A nanobody against an alphaproteobacterial antibiotic biosynthesis monooxygenase

The starting design was a 124-residue nanobody, set mainly by its CDR2 and CDR3 loops against an antibiotic biosynthesis monooxygenase from Alphaproteobacteria. All structures and binding effects described here were computed, and none was measured.

The target sequence: MFGLISKLAAKEGQRDVLITLIMQGADVMPGCISYVVAMDADNANEIWITEVWDSAESHAASLQLPSVAASIQQAMPLIDMTAESLQKKTTPVGGRGVG

The starting nanobody: QVQLVESGGSLVQPGGSLRLSCAASGRTSEIALIGWFRQAPGKEREFVAAIDWTGTAVNYADSAKGRFTLSRDNTKNTVYLQMNSLKPDDTAVYYCAAVRGFWAAISLNNWDYWGQGTQVTVSS

A model of the two together, with the target as the first chain:
Amino acid sequence: MFGLISKLAAKEGQRDVLITLIMQGADVMPGCISYVVAMDADNANEIWITEVWDSAESHAASLQLPSVAASIQQAMPLIDMTAESLQKKTTPVGGRGVG
Amino acid sequence: QVQLVESGGSLVQPGGSLRLSCAASGRTSEIALIGWFRQAPGKEREFVAAIDWTGTAVNYADSAKGRFTLSRDNTKNTVYLQMNSLKPDDTAVYYCAAVRGFWAAISLNNWDYWGQGTQVTVSS
């Protein structure tokens, strides 16, 4: 299994729209086991995304899907690229909701 | 495997305009985003603007919004940064940069390809 934990920020006032776009792009992704989008509890602009995939190859292939590409194009202007971000690769070993 | 060459940096007066170009060559089909960063003397490199390589979506930093326009020429593998209403605070080396994965671009330190930079000086 291949995992990602990401933090990104929306531009002010855009978090709800950005989440909607991210979830639209994640609707059908072959090899995706789990895709959780969460609002940061304290920062009104920040979003956390926790992903679990059957392989890194399945994740890389998802970026070529037309639906994912379209969501990225709409989401890109709404991201605060000046804010601190995080992307952490993980090796999921199991857990409730995985598998 | 991607080369980026900036041009158009110059000395201009406050209130002036300047157009920067970044020509991409090599395996350009792998690019997801391309854009501009800048570094003023004694400051950290900062994001200016980026464009989706295959589309028209643009992200601007607040310092650029309303004054700078990023565009792409589909036939020349070139992006342009049109800078208007220039201020002394815009003085910096401007770098073109490109990245292969959209989510990798979220971290400003993870961009794959960088140009050598072009100097913009706004002097009163």

Numbering runs sequentially along each chain, without an antibody scheme. The binder's Leu33, Ala57 and Phe102 gathered around the target helix carrying Ile72, Gln73, Met76 and Pro77. Binder Asn59 hydrogen-bonded to target Lys11 and to the backbone of Met76 and Ile79. Framework Phe47 rested on target Met81, while Trp103 and Ile106 of CDR3 reached target Leu8.

The first variant combined A57W and W103L, and the modelled interface deteriorated severely. Binder Ala57 had lain against target Gln73 and Pro77, and Trp103 against target Leu8. Afterwards the nanobody could not be placed reliably. Either crowding at the helix or loss of the large CDR3 ring could have been responsible.

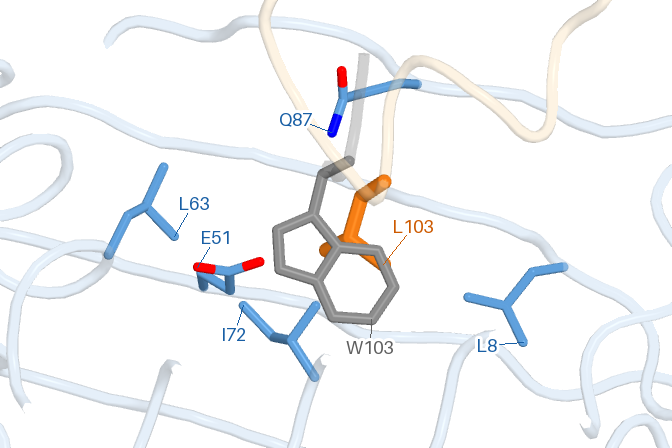
W103L, with the old side chain gray, the new one orange, and target residues including Leu8, Leu63 and Ile72 blue. Dashes in these pictures mark polar contacts in a single prediction; the text counts only contacts that most of the models share.

V58Y, in CDR2, was predicted to be neutral. Valine and tyrosine both merely brushed target Met76 and Pro77, so the ring apparently found little to do.

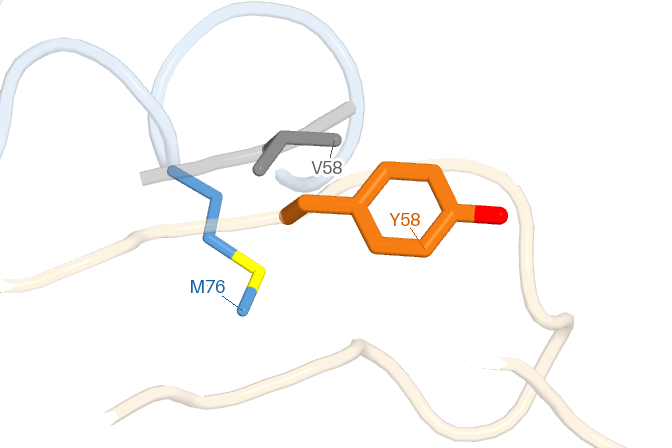
V58Y beside target Met76.

With A104F and L108R together in CDR3, predicted affinity was higher, and this became the parent sequence. Binder Ala104 had grazed target Gln87; in a shifted pose, Phe104 settled on target Ile72 and Ala75, while binder Phe102 left Ile72. Leu108 had skimmed target Met81, and the arginine found no consistent partner. New hydrophobic packing is a plausible explanation, although neither change was tested alone.

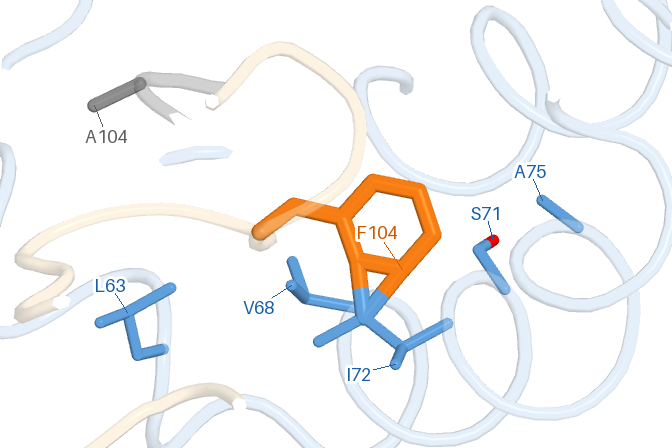
A104F near target Ser71, Ile72 and Ala75, with the old binder laid onto the new pose.

N59Q was predicted to be deleterious. The binder's asparagine had combined its hydrogen bonds with packing against target Met76, Pro77 and Met81, whereas glutamine gave no dependable pose. The same amide, one methylene farther out, probably no longer met its partners.

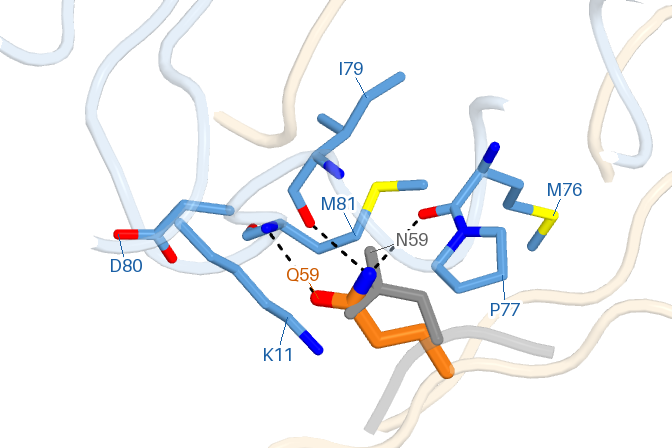
N59Q among target Lys11, Met76, Ile79 and Met81.

Next came D52L in CDR2, and the modelled interface improved. Aspartate had hardly engaged target Ile72, Gln73 and Met76, but leucine nestled against them, although binder Ala57 lost contact with Met76. This largely nonpolar helix face presumably suited a hydrocarbon better than a carboxylate, which is costly to remove from water. Leu52 joined Phe104 and Arg108 in the parent sequence.

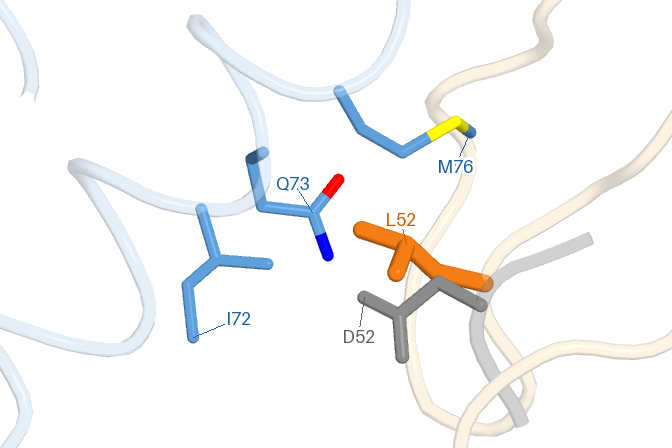
D52L against target Ile72, Gln73 and Met76.

At the same position, L52F lowered predicted affinity. The ring kept target Ile72 and Gln73 but traded Met76 for Ala69. Despite some new CDR2 contacts, binder Ala105 lost its backbone hydrogen bond to target Ser85, and binder Lys65 approached the like charge of target Lys11. Leucine's shape seemed to matter as well as its hydrophobicity.

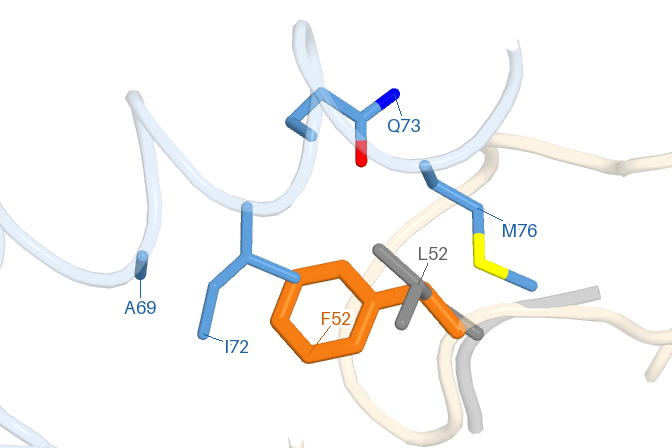
L52F with target Ala69, Ile72, Gln73 and Met76.

A57V was predicted to be severely damaging. Alanine had fitted against target Gln73 and Pro77, its backbone hydrogen-bonding to Gln73. Valine held no lasting contact, and the nanobody shifted, taking its Leu33 and Leu52 off target Met76. There was probably too little room for a branched side chain.

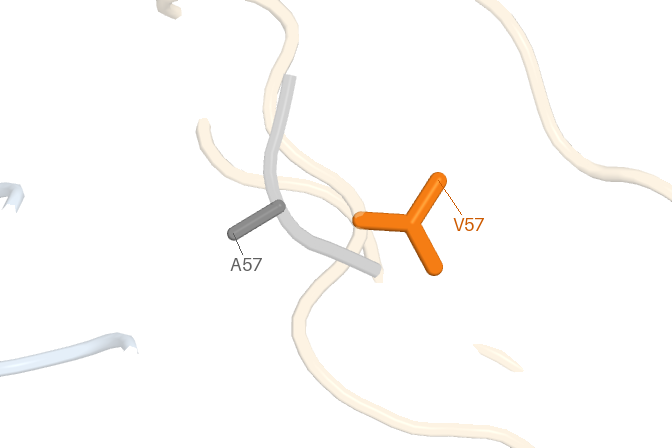
A57V, with the old binder laid onto the new pose and no target residue near enough to draw.

The change V58T left predicted affinity about level. Threonine, like valine, stayed at the fringe of target Met76 and Pro77, and neighboring contacts were gained and lost to no evident net effect.

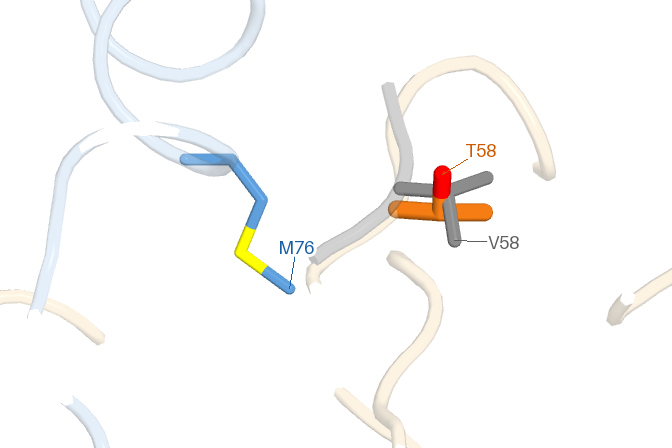
V58T beside target Met76.

When N59D was paired with W103Y, the modelled interface deteriorated sharply. Binder Asp59 still touched target Met76 and Pro77 but made none of the asparagine's hydrogen bonds, and the backbone of binder Tyr60 let go of target Lys11. Trp103 had leaned on target Ile72, whereas tyrosine only grazed target His59. This variant alone could not divide the blame.

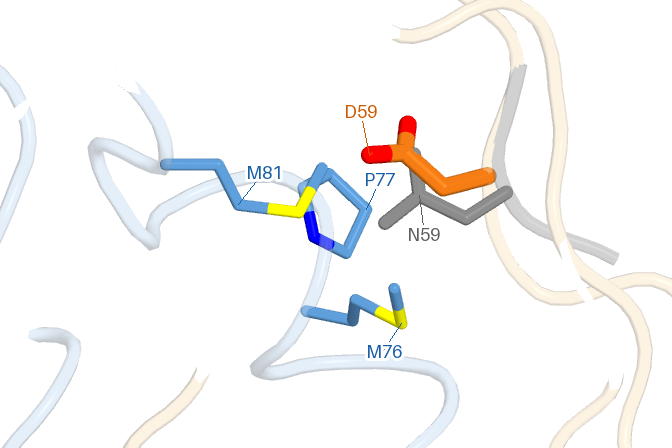
N59D near target Met76, Pro77 and Met81, with the old binder laid onto the new pose.

A105I, in CDR3, was predicted to be tolerated. Alanine had contacted target Gln87 and hydrogen-bonded through its backbone to target Ser85, while isoleucine kept no stable contact. The contacts did not explain why that loss cost so little.

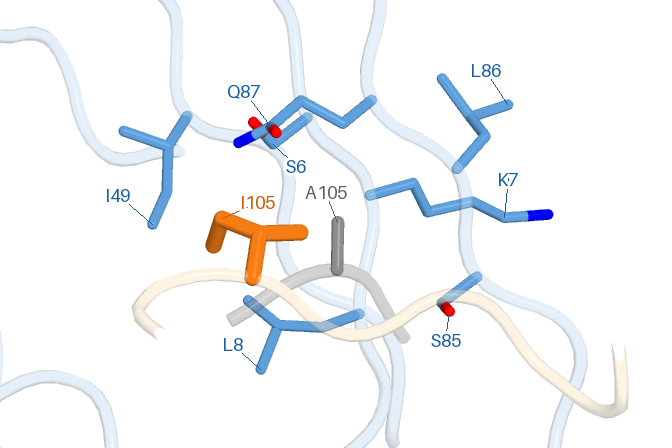
A105I near target Leu8, Ser85 and Gln87.

For F102L, predicted affinity was lower. The binder's phenylalanine had by now lain against target His59; leucine met target Ile72 instead, in a different pose. An aromatic ring here may have helped set the nanobody's orientation.

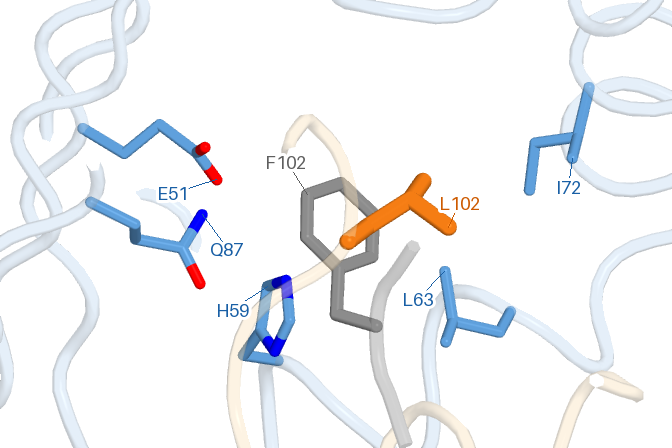
F102L with target His59, Leu63 and Ile72.

N59D on its own was predicted to be strongly deleterious, so the earlier damage did not require W103Y. The hydrogen bonds to target Lys11, Met76 and Ile79 vanished again, and binder Leu52 and Ala57 lost helix contacts. Aspartate might look attractive beside a lysine, but it cannot donate hydrogen bonds to backbone carbonyls, which was probably the asparagine's key job.

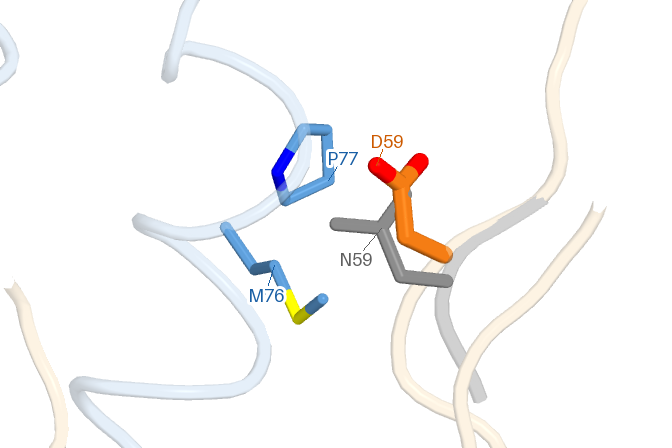
N59D beside target Met76 and Pro77, with the old binder laid onto the new pose.

Combining A50L with S107A gave much lower predicted affinity. Binder Ala50 had scarcely reached target Met76, whereas leucine pressed on both Met76 and Met81. Ala107 kept the serine's backbone bond to target Ser85 and added packing there. However, binder Asn59 and Tyr60 both lost their bonds to target Lys11. Disturbing that polar network may have outweighed the added packing, though neither change was isolated.

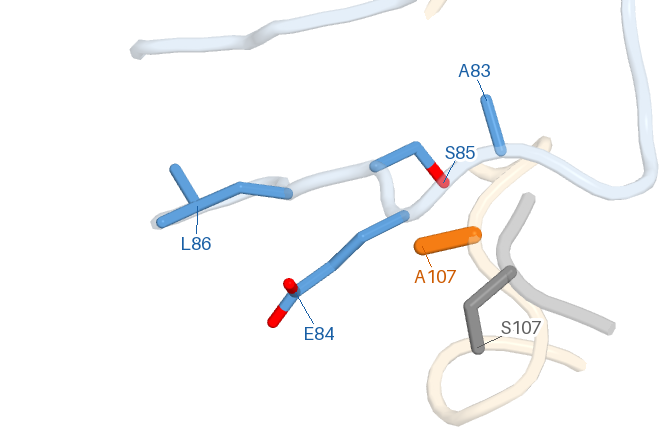
S107A alongside target Ala83, Glu84, Ser85 and Leu86.

A105Y was predicted to be neutral. Tyrosine preserved the backbone bond to target Ser85 and the contact with Gln87, and also reached target Ser6. These strands seemed to accommodate bulk without rewarding it.

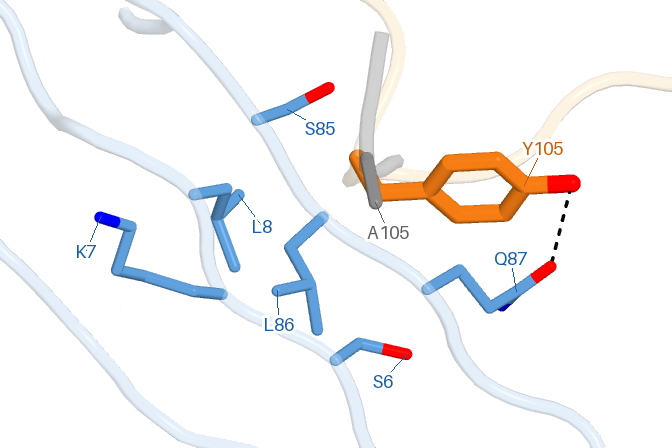
A105Y with target Ser6, Ser85 and Gln87.

With I51V and F102Y together, the modelled interface was of much the same quality. Binder residue 51 remained marginal to target Met76, while Tyr102 kept target His59 and added Leu63.

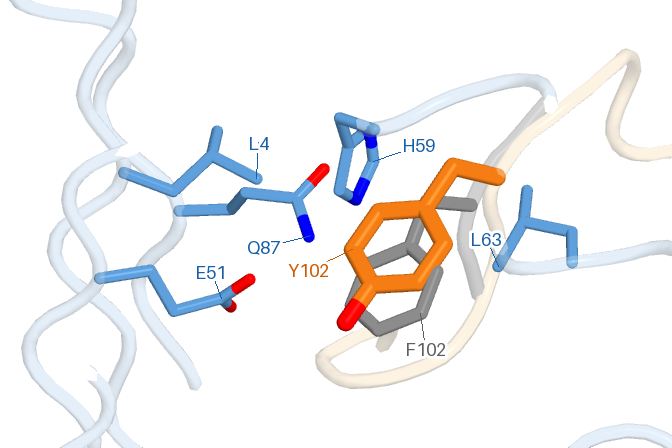
F102Y in the paired variant, near target His59 and Leu63.

F102Y alone was predicted to be tolerated, again adding target Leu63 to the His59 contact without a gain. Set beside the leucine result, this suggested a preference for an aromatic ring, with or without a hydroxyl. The parent sequence kept phenylalanine.

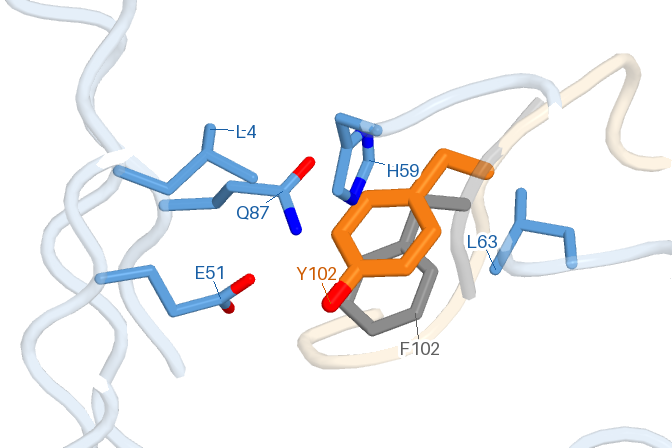
F102Y alone, near target Glu51, His59 and Leu63.

S107G was predicted to be beneficial, and it was kept. Glycine retained the backbone hydrogen bond to target Ser85, and the differences appeared elsewhere in CDR3. Trp103 gained target Met29 and Tyr35, and Phe104 gained target Ser71, although Ala105 lost its bond to target Ser85. Glycine's backbone freedom may have let the loop seat its rings more fully.

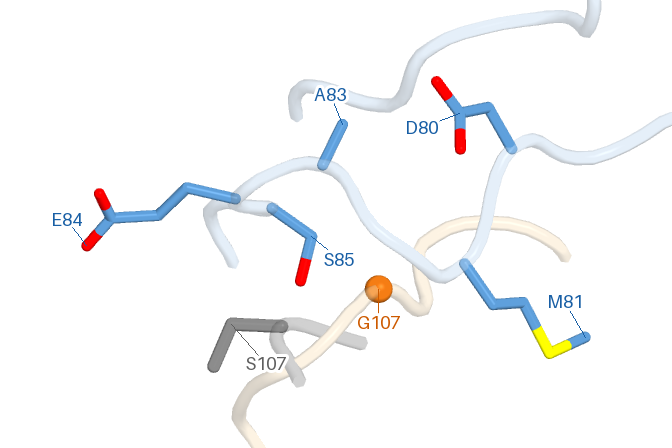
S107G near target Met81, Ala83, Glu84 and Ser85.

The best design overall carried D52L, A104F, S107G and L108R, and its confidently modelled interface was greatly improved over the start.

Its sequence: QVQLVESGGSLVQPGGSLRLSCAASGRTSEIALIGWFRQAPGKEREFVAAILWTGTAVNYADSAKGRFTLSRDNTKNTVYLQMNSLKPDDTAVYYCAAVRGFWFAIGRNNWDYWGQGTQVTVSS

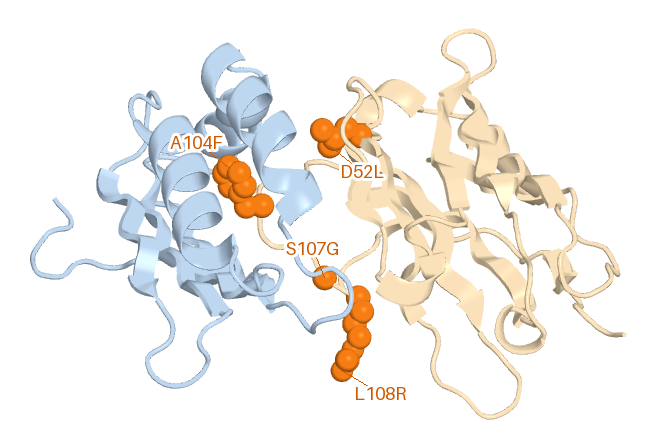
The whole final complex, with the target pale blue, the binder pale orange and the side chains that differ from the start as orange spheres.

So what did this target want from a binder? The predictions favored hydrophobic cover for the helix bearing its Ile72 and Met76, supplied by binder Leu33, Leu52 and aromatic rings at 102, 103 and 104, with binder Phe47 and Ile106 covering target Met81. They favored asparagine at binder position 59 for its hydrogen bonds, a small alanine at 57, and glycine at 107, where CDR3 followed the target's Ser85 loop. In the final model, binder Arg108 also formed a salt bridge with target Glu84, though its separate worth was untested.

Binder positions 58 and 105 accepted varied side chains without predicted gain. The things to avoid, by these predictions, were extra bulk at 57, a longer or acidic residue at 59, aspartate or phenylalanine at 52, leucine at 102, and added packing that came at the expense of the hydrogen bonds around target Lys11.